The target was a DUF4375 domain-containing protein from Paenibacillaceae.

Target sequence: MSLPDHSIRLLIPSKETFTPDDLVEQIASVIYEKELLSVRNRVEELPELLKTIIWVIDFDTELSINGILGFFENSSGNYLNATIRTLRLIEAVEDADLLEQIEKRIEGIDFSSEIELQPGQITTFEQRHRIDEQILSEIAALAAQLYLSSEDRNIFDYLLKYLSKDWPAKSKELKQTISD

Starting minibinder sequence: GVRVIVPGADPSRAKGKNSKATPFGIEIELVTKEDLVEAVELVLEANDVPEDEIEEVLEDVKEDLEANPDLDLLLSRVQTLISAFRFNYRKMLK

All structures and binding effects described here were predicted by computation, and none was measured in a laboratory.

## Mutant 1: I5A, P7H, S83L, R86H

In the starting binder, strand residue I5 hydrogen-bonded through its backbone to target I65 and N66, and loop residue P7 rested on target S64. On binder helix 3, S83 hydrogen-bonded to the backbone of target A28, while R86 formed a salt bridge with target D60 and a hydrogen bond with S64.

Under these four swaps, predicted binding was far worse. No reliable binding arrangement emerged, and no single swap could be blamed. The starting design remained the parent sequence, the best so far and the basis for the next mutant.

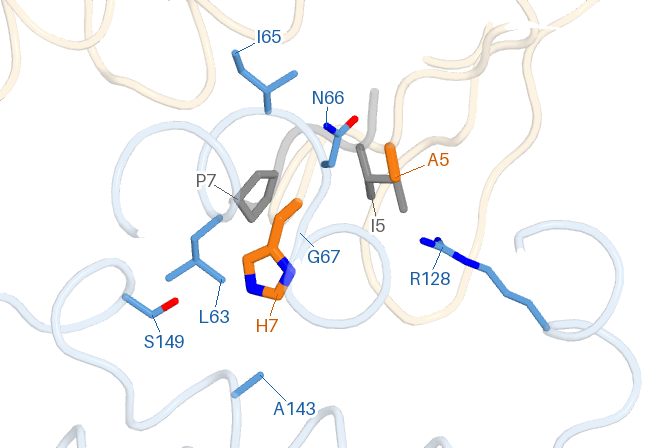
Binder swaps I5A and P7H near target I65, N66 and R128, with old side chains gray, new ones orange and target residues blue. Dashes in these pictures mark polar contacts in a single prediction; the text follows the consensus of the predictions, so the two can differ.

## Mutant 2: R3L, R86D

Binder R3, on strand 1, only grazed target N66 and F125, whereas binder R86 paired with target D60. The double mutant was predicted to bind less strongly than the parent sequence and was dropped. Its placement on the target was uncertain. An aspartate facing D60 would plausibly turn attraction into repulsion, though R3L may have contributed.

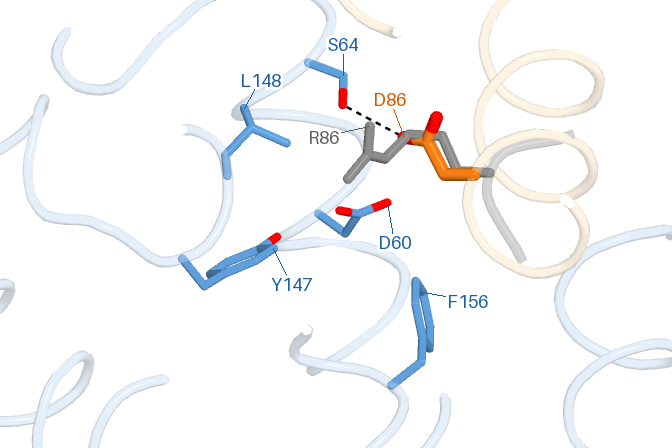
Binder swap R86D with target D60, S64 and F156.

## Mutant 3: A84G

Binder A84, on helix 3, brushed target A28 and S29. In the model, A84G left the binder no more or less sticky, and it was not kept. Glycine still skimmed A28, so the methyl group probably added little.

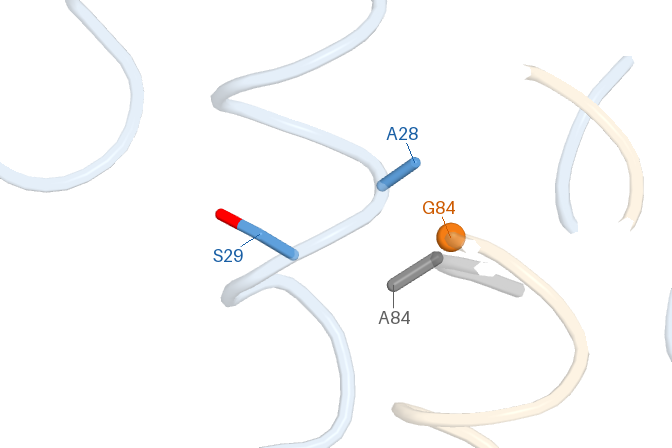
Binder swap A84G with target A28 and S29.

## Mutant 4: F24W

Binder loop residue F24 lay against a hydrophobic patch of target I68, L69, L136, I139 and A140. Under F24W, predicted binding was better, and this mutant became the parent sequence.

Tryptophan kept L69 and L136, left the others and reached target R128, while binder V78 settled against target I65. A broad indole ring can lie favorably along an arginine, which may explain the gain.

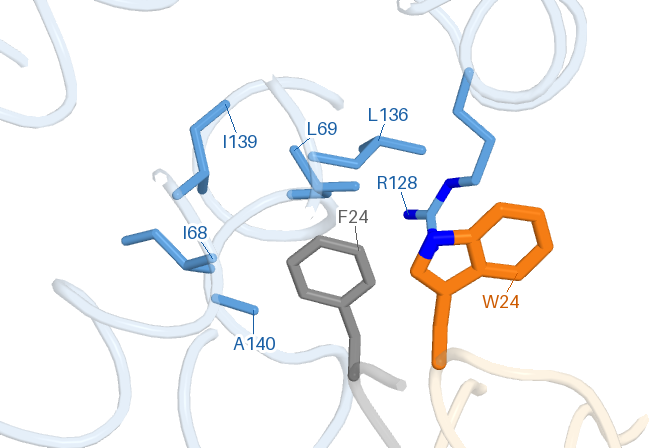
Binder swap F24W with target L69, R128 and L136.

## Mutant 5: S83L

Binder S83, on helix 3, hydrogen-bonded to the backbone of target A28 and leaned on target Y32. The S83L variant was predicted to bind far less strongly than the parent sequence and was discarded.

Leucine touched target A28, Y32 and I57, but the serine's hydrogen bond was gone, as was the one from binder R86 to target S64. The likely trouble was bulk, since a large side chain where helices approach closely can disturb its neighbors even while adding contacts.

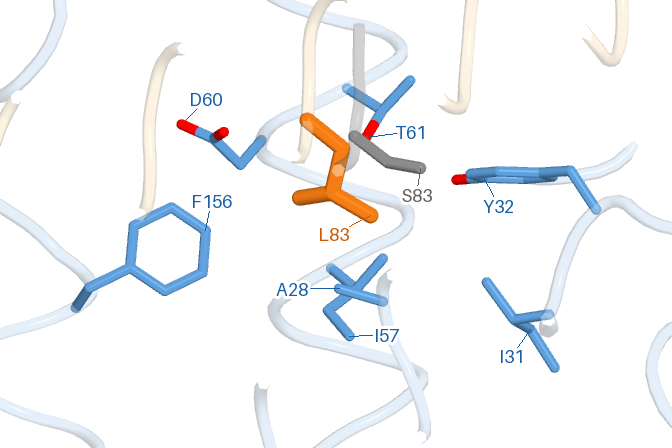
Binder swap S83L with target A28, Y32 and I57.

## Mutant 6: I5R, Q79V, I82F, R86M

Binder I5 made its backbone bonds and touched target F125. On binder helix 3, Q79 hydrogen-bonded to target E62, I82 rested on target I65, and R86 engaged target D60 and S64. Together, the swaps rendered the binder far less sticky in the prediction, and none was kept.

Binder R5 gained a salt bridge to target E73 but sat near the positive charge of target R128. Binder F82 spread over target T61, S64 and I65, while V79 and M86 gave up their predecessors' polar bonds. Those losses and the charge repulsion were plausible, inseparable causes.

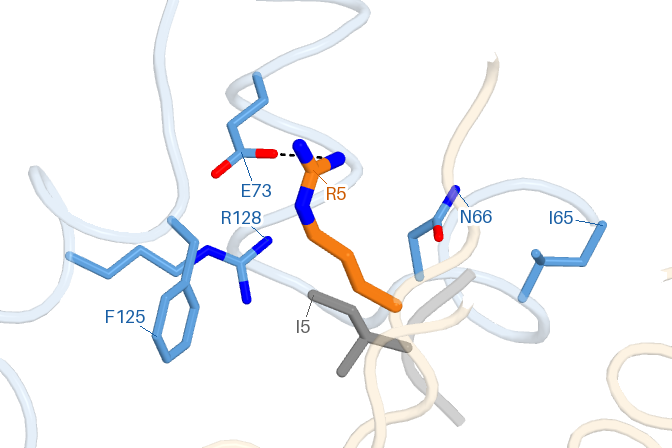
Binder swap I5R with target N66, E73 and R128.

## Mutant 7: N47Q, S83A

Binder N47, on helix 1, scarcely reached target L148, and binder S83 still bonded to target A28 beside Y32. Under N47Q and S83A, predicted binding was far better, and both entered the parent sequence.

The longer Q47 hydrogen-bonded to target S64, and A83 nestled against A28 and Y32. Binder P7 picked up target N66 and binder W24 picked up target H129, although binder I5 lost its bonds to the target backbone. Set beside the leucine result, this suggested that position 83 needed smallness more than a hydrogen bond, but neither swap was tested alone.

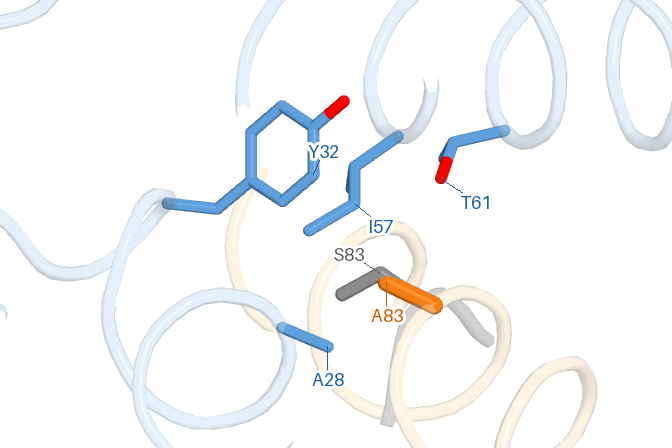
Binder swap S83A with target A28, Y32, I57 and T61.

## Mutant 8: V6I, A9V, W24F, L36A

Binder V6, on strand 1, grazed target I65, and binder W24 now lay on target R128 and H129. Binder A9, in a loop, and L36, on helix 1, had no lasting target contact. This variant was predicted to bind more strongly than the parent sequence and replaced it.

The restored F24 kept R128 and H129 while regaining target L69 and L136, and binder R77 formed a salt bridge with target E33. The other swapped residues gained no contacts. Phenylalanine may have fitted better in this background, or the accompanying swaps may have helped indirectly.

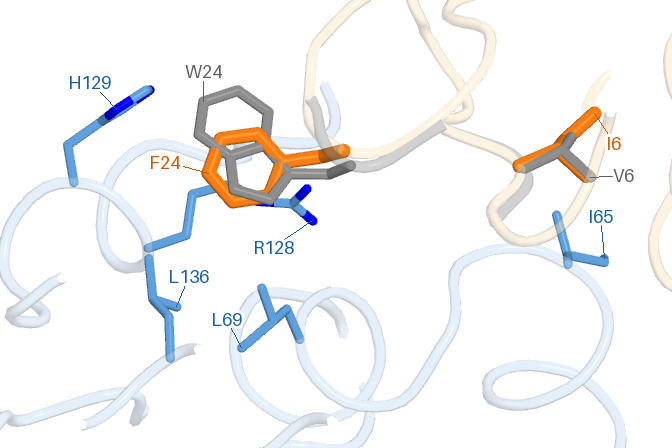
Binder swaps W24F and V6I with target I65, L69, R128, H129 and L136.

## Mutant 9: S76R

Binder S76, on helix 3, hydrogen-bonded to the backbone of target Y32. S76R left the modelled binder about as sticky as before and was not adopted. The arginine approached the like-charged target R40, and binder Q79 lost its bond to target E62. These contacts did not explain the tolerance.

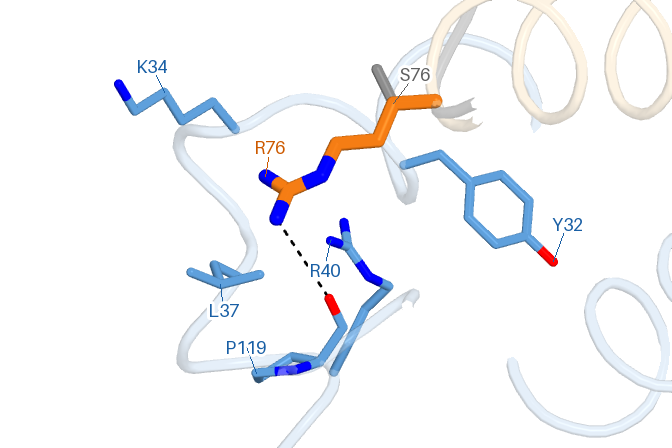
Binder swap S76R with target Y32 and R40.

## Mutant 10: I82L

Binder I82, on helix 3, sat against target I65. Under I82L, predicted binding was essentially unaffected, and the parent sequence stood. Leucine covered the same residue, so either branching pattern apparently served.

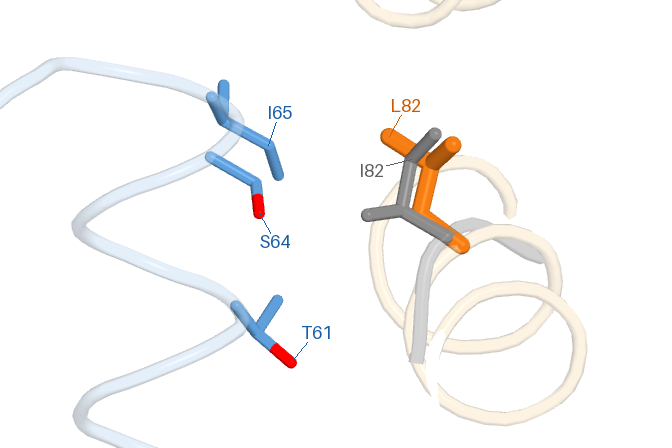
Binder swap I82L with target T61, S64 and I65.

## Mutant 11: I5S, K94R

Binder I5 touched target F125 and bonded through its backbone to target N66, while the binder's terminal K94 paired with target D157. The variant was predicted to bind about as strongly as the parent sequence, which stayed. All those contacts survived, and the serine added a hydrogen bond to target R128 without evident benefit, perhaps because water competed for it.

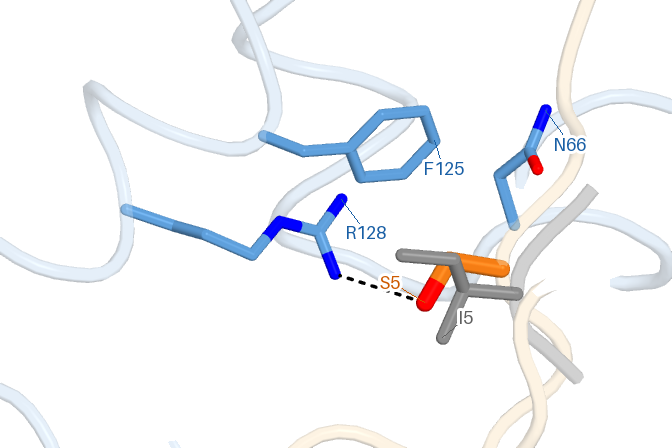
Binder swap I5S with target N66, F125 and R128.

## Mutant 12: F24Y, R90S

Binder F24 contacted target L69, R128, H129 and L136. Binder R90, on helix 3, formed salt bridges with target D21 and D157 and lay against N154 and F156. The swaps made the binder neither more nor less sticky in the model and were set aside.

Tyrosine kept only L69 and R128, and serine only F156. The contacts left it unclear why so much could be shed.

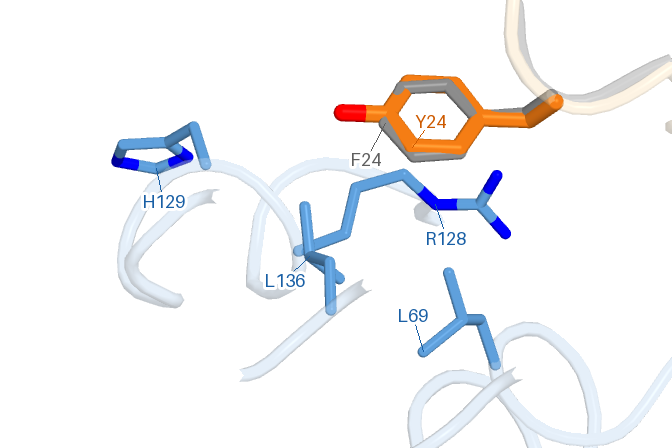
Binder swap F24Y with target L69, R128, H129 and L136.

## Mutant 13: I5N

Binder I5, with its backbone on target N66 and its contact with F125, was next changed alone. Under I5N, predicted binding was about the same, so isoleucine stayed. Asparagine preserved both contacts, probably because a backbone bond asks little of the side chain. Binder S76 lost its bond to target Y32 at no apparent cost.

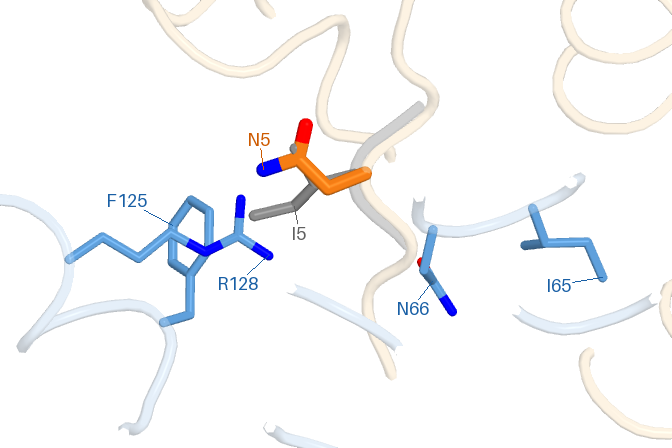
Binder swap I5N with target N66, F125 and R128.

## Mutant 14: I5T

Threonine, branched like isoleucine but smaller and polar, replaced binder I5 beside target N66 and F125. This variant was expected to bind about as strongly as the parent sequence and was not kept. The backbone bond persisted while the F125 contact disappeared, suggesting that the latter was dispensable.

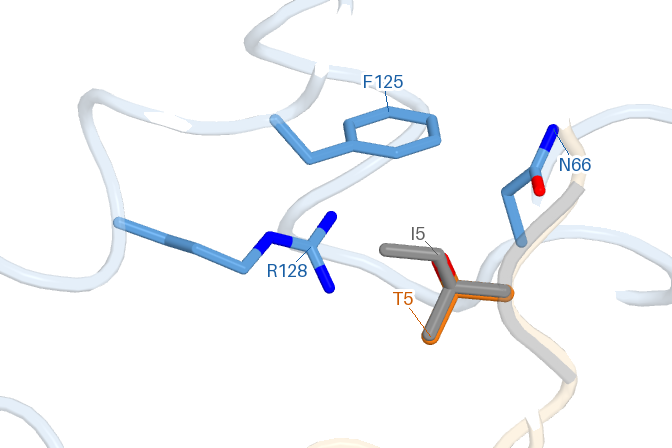
Binder swap I5T with target N66, F125 and R128.

## Mutant 15: V4M, V43W, L75S, F87W

Binder V4, on strand 1, touched target I65, and binder V43, on helix 1, touched target S64 and I65. On binder helix 3, L75 had no regular partner, while F87 lay among target D21, V24, E25, F156 and L160. These swaps rendered the binder less sticky in the prediction and were dropped.

Binder M4 kept I65, W43 hydrogen-bonded to S64, and W87 also reached target A28. However, binder Q47 lost its bond to S64, binder Q79 left target T61, and binder K91 lost its salt bridge to D21. The tryptophans may have crowded out existing interactions, though no swap was isolated.

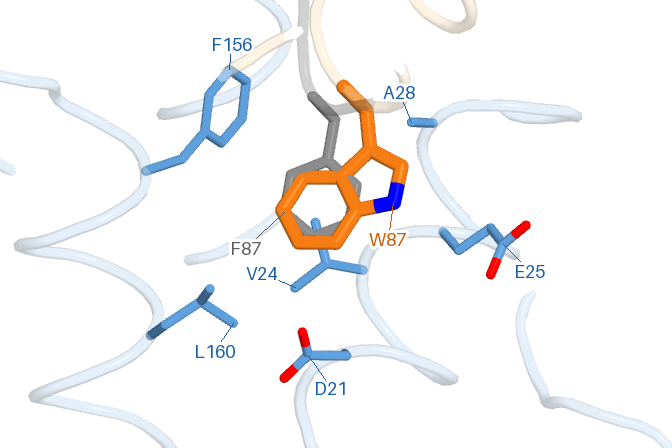
Binder swap F87W with target V24, A28, F156 and L160.

## Mutant 16: V2T, R3Y, I5A, K94M

Near the binder's ends, V2 touched target G120, R3 and I5 touched target F125, and K94 paired with target D157. Under these swaps, computed binding was essentially unchanged, and the parent sequence stayed.

Binder T2 let go of the target and M94 could form no salt bridge, but Y3 and A5 still met F125, and the backbone bond to target N66 held. The chain ends probably contributed little.

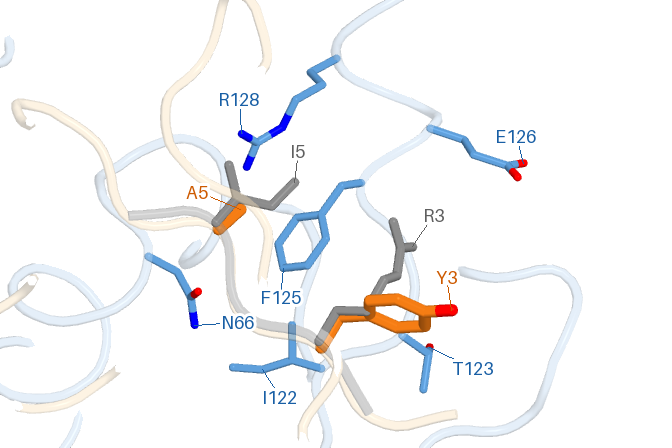
Binder swaps I5A and R3Y with target N66, F125 and R128.

## Mutant 17: G1V, I5M

Binder G1 had no persistent target contact, and binder I5 lay by target N66 and F125. The variant was predicted to bind about as strongly as the parent sequence and was not adopted. Valine stayed free, while methionine kept both contacts and added target R128. Binder S76 lost its bond to target Y32. Position 5 again seemed permissive.

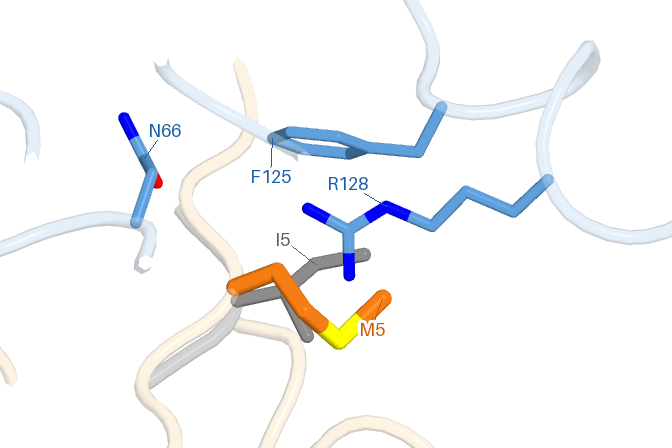
Binder swap I5M with target N66, F125 and R128.

## What this target wants from a binder

The best design was mutant 8, predicted to bind far better than the start. It carried V6I, A9V, L36A, N47Q and S83A, with position 24 back at phenylalanine.

Final sequence: GVRVIIPGVDPSRAKGKNSKATPFGIEIELVTKEDAVEAVELVLEAQDVPEDEIEEVLEDVKEDLEANPDLDLLLSRVQTLIAAFRFNYRKMLK

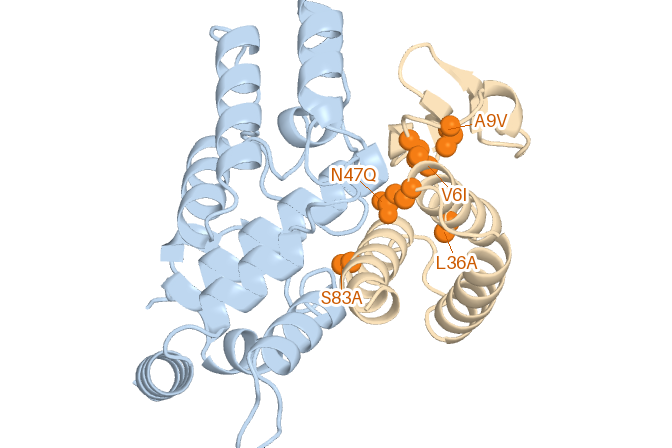
The final complex, with the target pale blue, the binder pale orange and side chains that differ from the start as orange spheres.

The predictions favored an interface built on binder helix 3, with a small alanine at 83 against target Y32, glutamine at 79 by target T61 and E62, arginine at 86 for target D60, and phenylalanine at 87 against target V24, F156 and L160. Every mutant replacing Q79, R86 or F87 fared worse, though always with other swaps present. Binder R77, R90, K91 and K94 complemented the target's acidic residues, but the charges at 90 and 94 each appeared expendable.

Elsewhere, the favored design surrounded target I65 with aliphatic residues at binder positions 4, 43 and 82, offered Q47 to target S64, and placed an aromatic ring at binder position 24 by target L69 and R128. Binder position 5 bonded to target N66 through its backbone and accepted varied uncharged side chains.

The predictions argued most directly against leucine-sized bulk at binder position 83. More tentatively, they disfavored an acid facing target D60, a positive charge beside target R128, and tryptophans at binder positions 43 and 87.